# Tuning an antibody Fv against a DUF2188 domain-containing protein

The target is a DUF2188 domain-containing protein from Bacillaceae.

Target sequence: MERKVYEILYNDEKDHWELKRQGADKPTRTFDNKEDTYQYGRGLCDENRPSELIIHNMDGEVEDKSMYNGTS

Starting Fv, with heavy (HC) and light (LC) chains each numbered sequentially: VH: QVQLQESGPGLVKPSQTLSLTCSFSGFSFDGDDPSIGWIRQPSGKGLEWLAHIEGDDMTRYNPSLKSRLTISKDTSKNQVSLKITSVTAADTAVYFCARTDTPEESFDSWGQGTLVTVSS VL: DIQMTQSTSSLSASVGDRVTITCRASQSVSNYLNWYQQKPGKAVKLLIYWANKLESGVPSRFSGSGSGTDYTLTISSLQQEDFATYFCQQDYSLVDTFGQGTKLEIK

This is the structural model for those sequences.
């Protein structure tokens, strides 16, 4: 089963945070703050194992990665 | 024109598995945009969200019902299916499928619904 | 789960009236709040998304307002075709939840 990879990114043009499937054109969800984006992304990834969540800071640098192993 | 149409068995006996199909047209169902969900409405009552599936097979389930639900897709037929196991009279409802278009998670297009009655 | 409460289950009004329908969430939904119209035998129709954005093709007499836990749908001048059931829905969390609906009837 292929591991699904999601990213949390800050969009400085729109001043919001995005949850986005790696390689997608459009975000899956957007939120005004990072914590809400993280909680949604964590829940989505946990429910859809195997998956990975890559968290970026406001400068676009990778700040953390979370692996969700197994199968859901 | 976006269109969705539900089909189901009409009548199901208690303890059996309910199978529903959503046939859609007018949009592509690939990747993470858009998604399709199932919502039900018992007679004279409100709406209850059941499940969602994206084109890349990411799924979400109502946690109160998750142990009995399976959502799946057949992209070659433009169909999404929902199965509900071990049905009781509480599962009698009109069942709707509906589309969301990301990043807006509102249900912007709905089918007309299909009635399923669970009766001995 | 985030509970959505519409305190009025039924509301009577006349053509031309200004009507408001309220929706309360058990916690803040940060404007991730949508409004729908349901008529018997018809597909459910999205009216308002993100608390106050009018869906394409929806008449401008419909508007949404509110924030946090308290949201309203307003019909500025009620028309014959607006007699229906209206419900709110939050999409803030992974678990979508709906209000139980407010039925708008002819007085």
């Amino acid at each position: 089963m292929e591991r699904k990879v999601y990213e949390i990114l800050y969009n400085d043009e729109k001043d919001h945070w995005e949850l986005k499937r790696q390689g997608a054109d459009k975000p899956t969800r957007t939120f005004d703050n990072k914590e809400d984006t993280y909680q949604y992304g964590r829940g989505l990834c946990d429910e859809n194992r195997p998956s990975e969540l890559i968290i970026h800071n406001m400068d676009g640098e990778v700040e953390d990665k979370s692996m969700y192993n197994g199968t859901s | 024109q976006v269109q969705l149409q539900e089909s189901g068995p009409g009548l199901v006996k208690p303890s059996q598995t309910l199978s529903l199909t959503c046939s859609f047209s007018g949009f592509s169902f690939d990747g993470d945009d858009p998604s399709i969900g199932w919502i039900r409405q018992p007679s004279g009552k409100g709406l209850e969200w059941l499940a969602h599936i994206e084109g890349d097979d990411m799924t979400r389930y109502n946690p109160s019902l998750k142990s009995r639900l399976t959502i799946s897709k057949d992209t070659s037929k433009n169909q999404v299916s929902l199965k509900i196991t071990s049905v009781t009279a509480a599962d009698t409802a009109v069942y709707f499928c509906a589309r969301t278009d990301t990043p807006e998670e509102s249900f912007d297009s709905w089918g007309q619904g299909t009635l399923v009655t669970v009766s001995s | 789960d985030i509970q959505m409460t519409q305190s009025t289950s039924s509301l009577s009004a006349s053509v031309g009236d200004r009507v408001t329908i309220t929706c309360r969430a058990s916690q803040s939904v940060s404007n991730y709040l949508n409004w729908y119209q349901q008529k018997p035998g018809k597909a459910v129709k999205l009216l308002i998304y993100w608390a106050n954005k009018l869906e394409s093709g929806v008449p401008s007499r419909f508007s949404g307002s509110g924030s946090g836990t308290d949201y309203t749908l307003t019909i500025s001048s009620l028309q014959q075709e607006d007699f229906a059931t209206y419900f709110c829905q939050q999409d803030y969390s992974l678990v979508d939840t709906f209000g139980q609906g407010t039925k708008l009837e002819i007085k």

Every structure here is modelled, and every verdict on binding is a prediction drawn from the modelled interface rather than a measurement.

## CDR-L3 and CDR-H2

Round 1. What does LC Y92E/S93E do? In CDR-L3, Y92 rests against target F31 and D36 and hydrogen-bonds to D36, while S93 only grazes target Y40.

Result: Computed binding goes down sharply. The model finds no reliable pose, so there are no new contacts to interpret. Losing an aromatic ring and adding negative charge near target D36 are plausible causes.

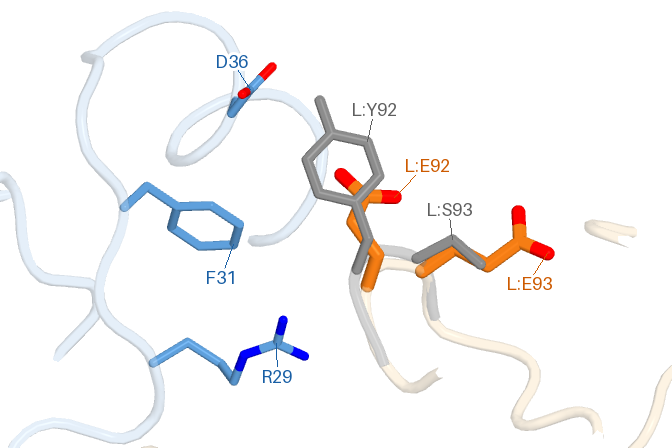
LC Y92E/S93E near target R29, F31 and D36, with old side chains in gray, new ones in orange and target residues in blue. Each close-up shows one of several predicted models, with close polar atoms joined by dashes; the description keeps to bonds found in a majority of the models.

Round 2. How does HC M58I with LC S93T fare? HC M58, in CDR-H2, lies against target K4, Y6, L44 and N48, and LC S93 sits at the fringe of target Y40.

Result: The pair comes out ahead in the prediction and becomes the working design. HC I58 keeps the same partners, LC T93 stays peripheral, and HC T102 gains a hydrogen bond to the backbone of target P27. The stiffer, branched isoleucine may suit this largely nonpolar patch, though neither substitution is tested alone.

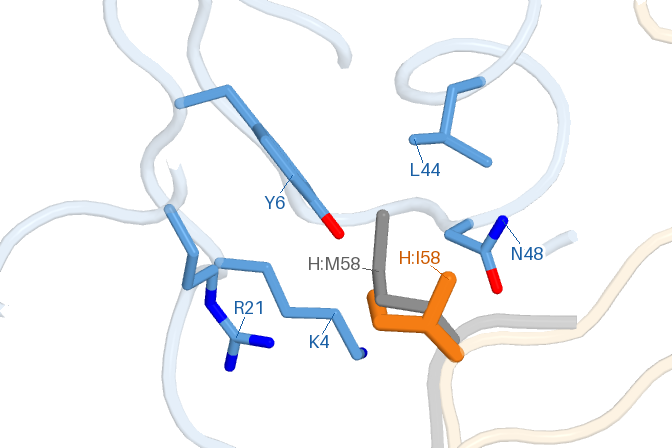
HC M58I among target K4, Y6, R21, L44 and N48.

## Around target R29 and L44

Round 3. What happens with HC P103D and LC Y32E? HC P103 in CDR-H3 touches target R29 and T30. LC Y32 in CDR-L1 leans on R29 and hydrogen-bonds to the T30 backbone.

Result: This is a far poorer predicted binder. New salt bridges join HC D103 to target K26, and LC E32 and D91 to target R29. Charge pairs on a surface compete with water, and these probably fail to repay the lost fit of the two rings.

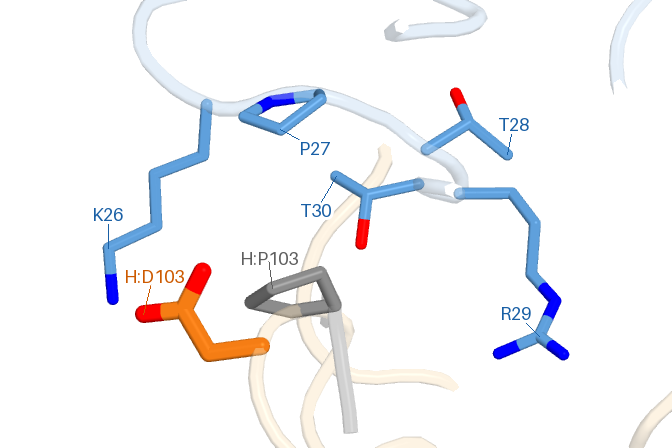
HC P103D beside target K26 through T30.

Round 4. What is the effect of HC R60G? This CDR-H2 arginine lies against L44 in the target's helix.

Result: The substitution is computed to be strongly unfavorable. Glycine merely brushes target E47, and over in CDR-H3, HC P103 loses its packing with target R29 and T30. The long arginine side chain likely both covers L44 and helps seat the neighbouring loop.

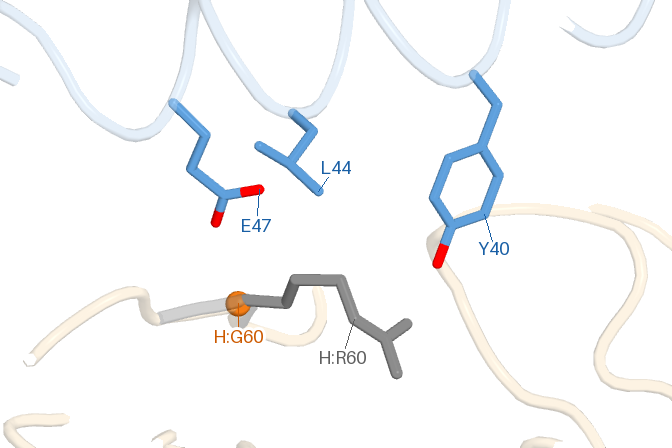
HC R60G with target Y40, L44 and E47.

Round 5. How does the isomer swap HC I58L turn out? The isoleucine contacts target K4, Y6, L44 and N48.

Result: It comes out behind in the prediction. Leucine keeps the other partners but loses target K4, and the hydrogen bonds from HC T102 and LC Y32 to the target backbone disappear. Since the two side chains are equal in size, the position of the branch appears to matter.

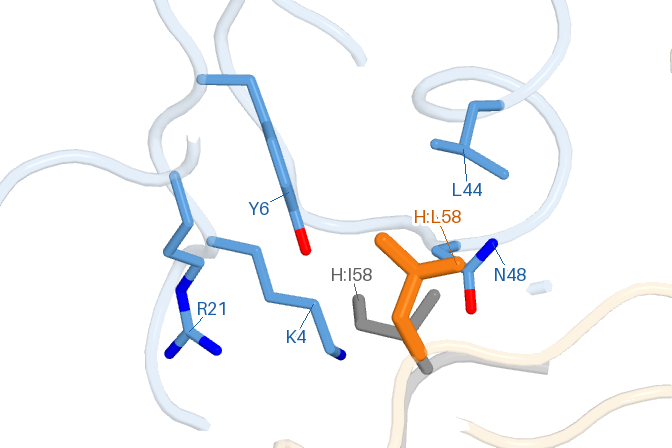
HC I58L with target K4, Y6, L44 and N48.

Round 6. What follows from HC E105W? In the working design, this CDR-H3 glutamate has no lasting contact with the target.

Result: The variant is less likely to bind, by the model. Tryptophan settles against target T28 and R29 and hydrogen-bonds to the T28 backbone. However, HC T102 loses its bonds to target K26 and P27, and HC P103 leaves R29, suggesting that the bulky ring displaces its own loop.

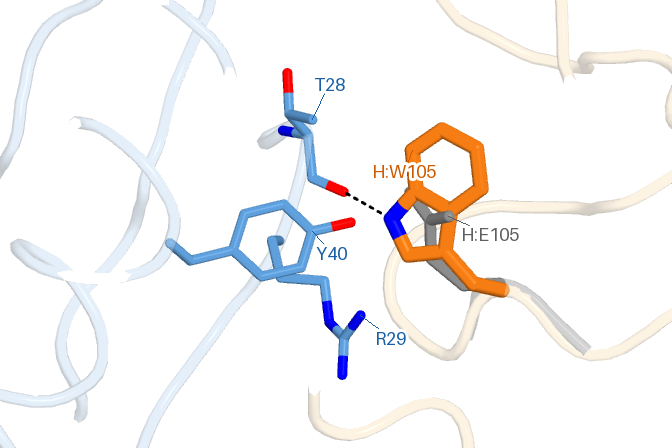
HC E105W near target T28, R29 and Y40.

## The target's helix and the nearby R21

Round 7. What if HC I58L is combined with LC L94R? HC I58 meets target K4, Y6, L44 and N48, while LC L94 in CDR-L3 covers Y40, G43 and L44 on the target's helix.

Result: Computed binding drops a long way. LC R94 keeps the helix contacts and adds a salt bridge to target E47, but HC L58 reaches only Y6 and L44. The drop exceeds that for I58L alone, so the arginine probably adds a cost by bringing charge onto a nonpolar surface.

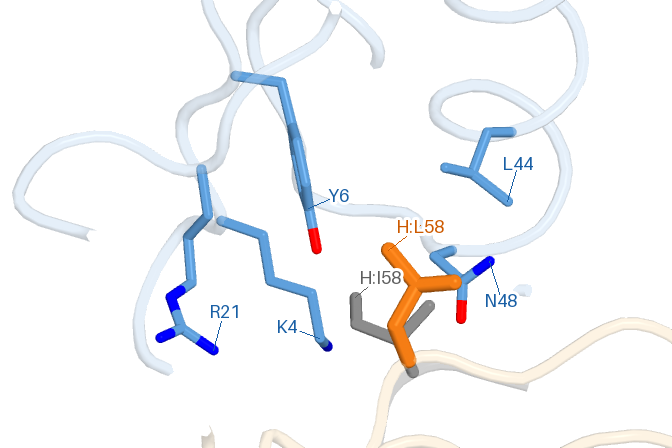
HC I58L amid target K4, Y6, R21, L44 and N48.

Round 8. What does removing a hydroxyl through LC Y92F do? The tyrosine ring touches target F31 and D36, and the residue hydrogen-bonds to D36.

Result: This is a better predicted binder, and F92 joins the working design. The ring keeps both contacts without the hydrogen bond, and HC E105 gains a salt bridge to target R29. Ring packing seems to be what counts, with the hydroxyl perhaps costing more to strip of water than its bond returns.

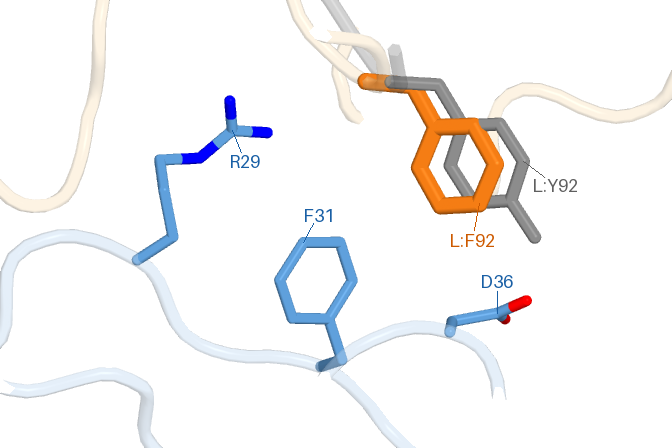
LC Y92F beside target R29, F31 and D36.

Round 9. Where does HC I58E with LC L94V land? HC I58 sits on target K4, Y6, L44 and N48, and LC L94 on target Y40, G43 and L44.

Result: It falls far behind in the prediction. HC E58 hydrogen-bonds to target Y6 and pairs with R21, abandoning K4, L44 and N48, while LC V94 retains the leucine's partners. Lost nonpolar cover at HC 58 is a likely cause, although the smaller valine may contribute.

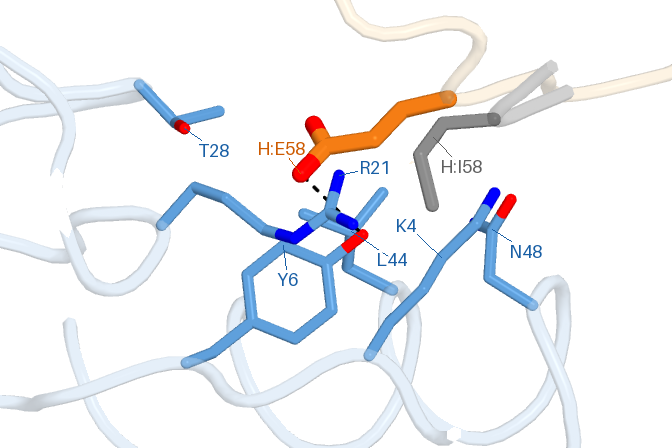
HC I58E with target K4, Y6, R21, L44 and N48.

Round 10. What comes of HC D56F/Y61R with LC D91N? In CDR-H2, D56 forms a salt bridge with target R21, and the Y61 backbone hydrogen-bonds to target E47. LC D91 makes a backbone hydrogen bond to target R29.

Result: Computed binding is essentially unchanged, and the working design stays as it is. HC F56 lies against R21, both backbone bonds persist, and HC R61 and D32 gain salt bridges to target E47 and R21, respectively. HC K66 and E105 lose their own bridges, so gains and losses may simply cancel.

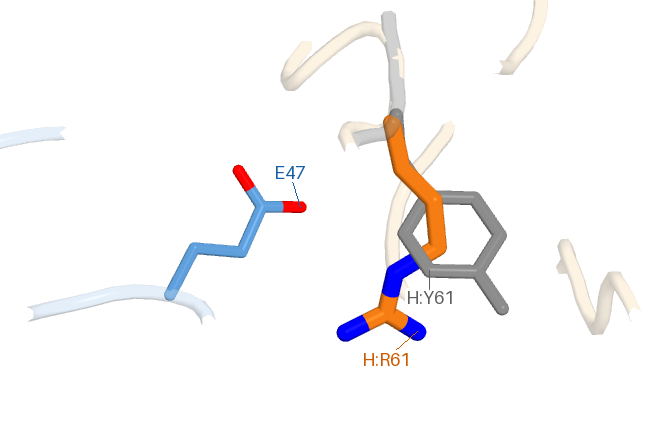
HC Y61R next to target E47.

## CDR-H3 and the surrounding loops

Round 11. How does HC P103T with LC Y32F compare? HC P103 now rests on target P27 and T30, and LC Y32 hydrogen-bonds to T30, including its backbone.

Result: The pair is computed to be unfavorable. HC T103 touches only P27, LC F32 lies against target R29 and F31 without hydrogen bonds, and HC T102 loses its bonds to the target. A looser CDR-H3, the missing hydroxyl or both could be responsible.

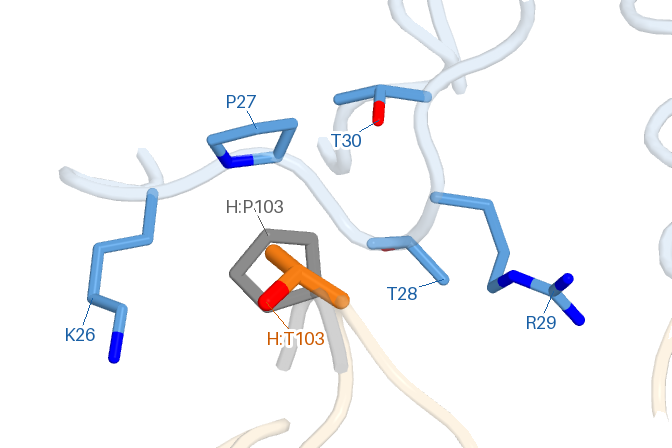
HC P103T along target K26 through T30.

Round 12. What about HC T102G with LC Y32N? HC T102 hydrogen-bonds to target K26 and P27 and touches T28, while LC Y32 bonds to target T30.

Result: Computed binding goes down. HC G102 makes no stable contact, LC N32 bonds to target R29 instead, and HC E105 loses its salt bridge there. The two smaller residues probably leave this stretch of the target less well covered.

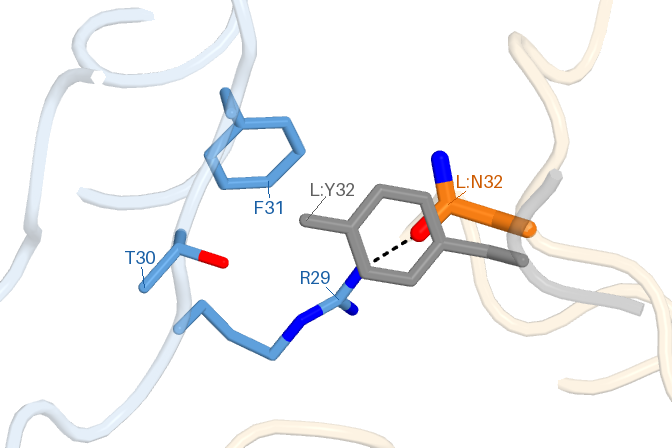
LC Y32N near target R29, T30 and F31.

Round 13. What does LC F92L change? The phenylalanine lies against target F31 and D36.

Result: The leucine variant is a poorer predicted binder. It touches the same residues, so its partners alone do not explain the difference, though the HC E105 salt bridge to target R29 is lost. A flat aromatic ring may fit against F31 better than a branched chain does.

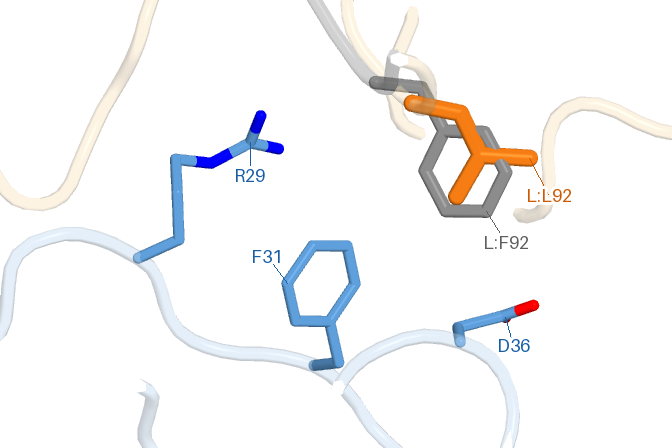
LC F92L with target R29, F31 and D36.

Round 14. How does HC D33K/Y61R fare? D33 in CDR-H1 forms a salt bridge with target K26, and the Y61 backbone bonds to target E47.

Result: By the model, this design is less likely to bind. HC K33 only skims target T28, HC R61 takes over the E47 salt bridge from framework residue HC K66, and HC T102 loses its hydrogen bonds. Y61R also appears in the neutral round 10, which points toward the charge reversal near K26 without isolating it.

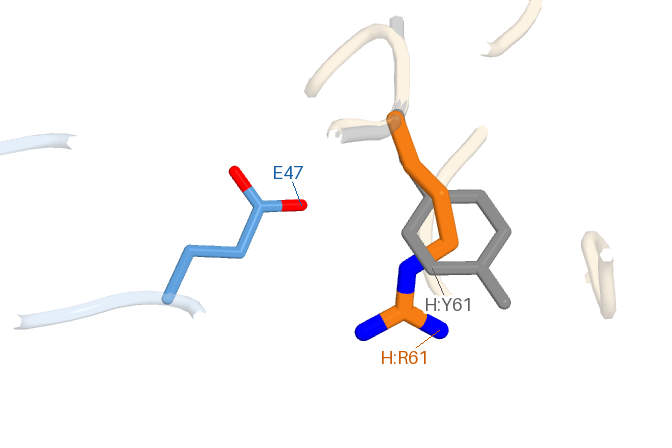
HC Y61R beside target E47.

Round 15. What happens with HC E54Y/T102V/E105P? E54 in CDR-H2 hardly reaches target Y6. T102 bonds to target K26 and P27 and touches T28, and E105 lies against target R29 in a salt bridge.

Result: The trio comes out ahead in the prediction and becomes the working design. HC Y54 now covers T28, V102 makes only glancing contact, and P105 rests on R29 without a charge pair. HC D56 and T59 gain hydrogen bonds to target Y6 and N48, while LC Y32 loses its bond to the T30 backbone. Tyrosine may take over the packing on T28 as proline stiffens CDR-H3, but their contributions cannot be separated.

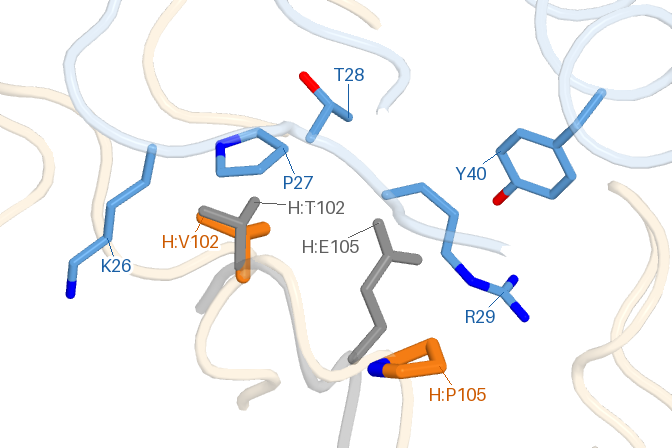
HC T102V/E105P near target K26, P27, T28, R29 and Y40.

## The whole interface

The best design overall carries HC E54Y/M58I/T102V/E105P and LC Y92F/S93T. It is a far better predicted binder than the starting Fv, and its interface is modelled with confidence.

Final sequence: VH: QVQLQESGPGLVKPSQTLSLTCSFSGFSFDGDDPSIGWIRQPSGKGLEWLAHIYGDDITRYNPSLKSRLTISKDTSKNQVSLKITSVTAADTAVYFCARTDVPEPSFDSWGQGTLVTVSS VL: DIQMTQSTSSLSASVGDRVTITCRASQSVSNYLNWYQQKPGKAVKLLIYWANKLESGVPSRFSGSGSGTDYTLTISSLQQEDFATYFCQQDFTLVDTFGQGTKLEIK

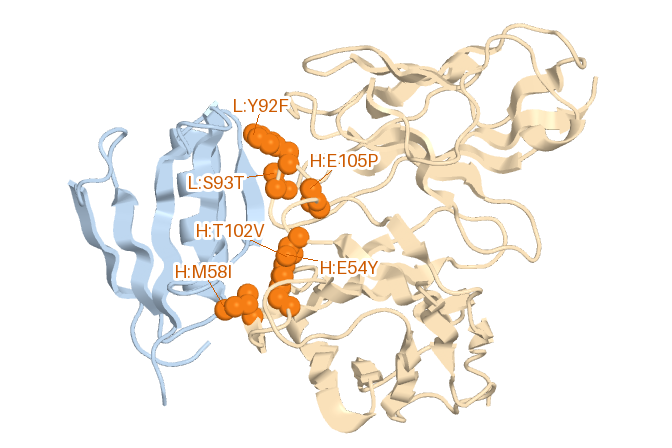
The final complex, with the target in pale blue, the binder in pale orange and side chains that differ from the start as orange spheres.

The predictions favor closely fitted, mostly nonpolar packing on this target. That means isoleucine at HC 58 against target Y6 and L44, phenylalanine at LC 92 against target F31, and the long arginine at HC 60 over L44. Leucine at LC 94 on the helix, proline at HC 103 and tyrosine at LC 32 also look worth keeping, though they are only ever replaced in combinations. Around target T28 and R29, HC Y54, V102 and P105 are favored as a set.

Polar contacts surround this packing in the best model, where HC D56 pairs with target R21, HC K66 with target E47, and LC D91 with target R29. The predictions argue against trading packing residues for new charges, even when a salt bridge results. They also disfavor glycine at HC 60, tryptophan at HC 105, leucine at HC 58 or LC 92, and probably a positive charge at HC 33 near target K26.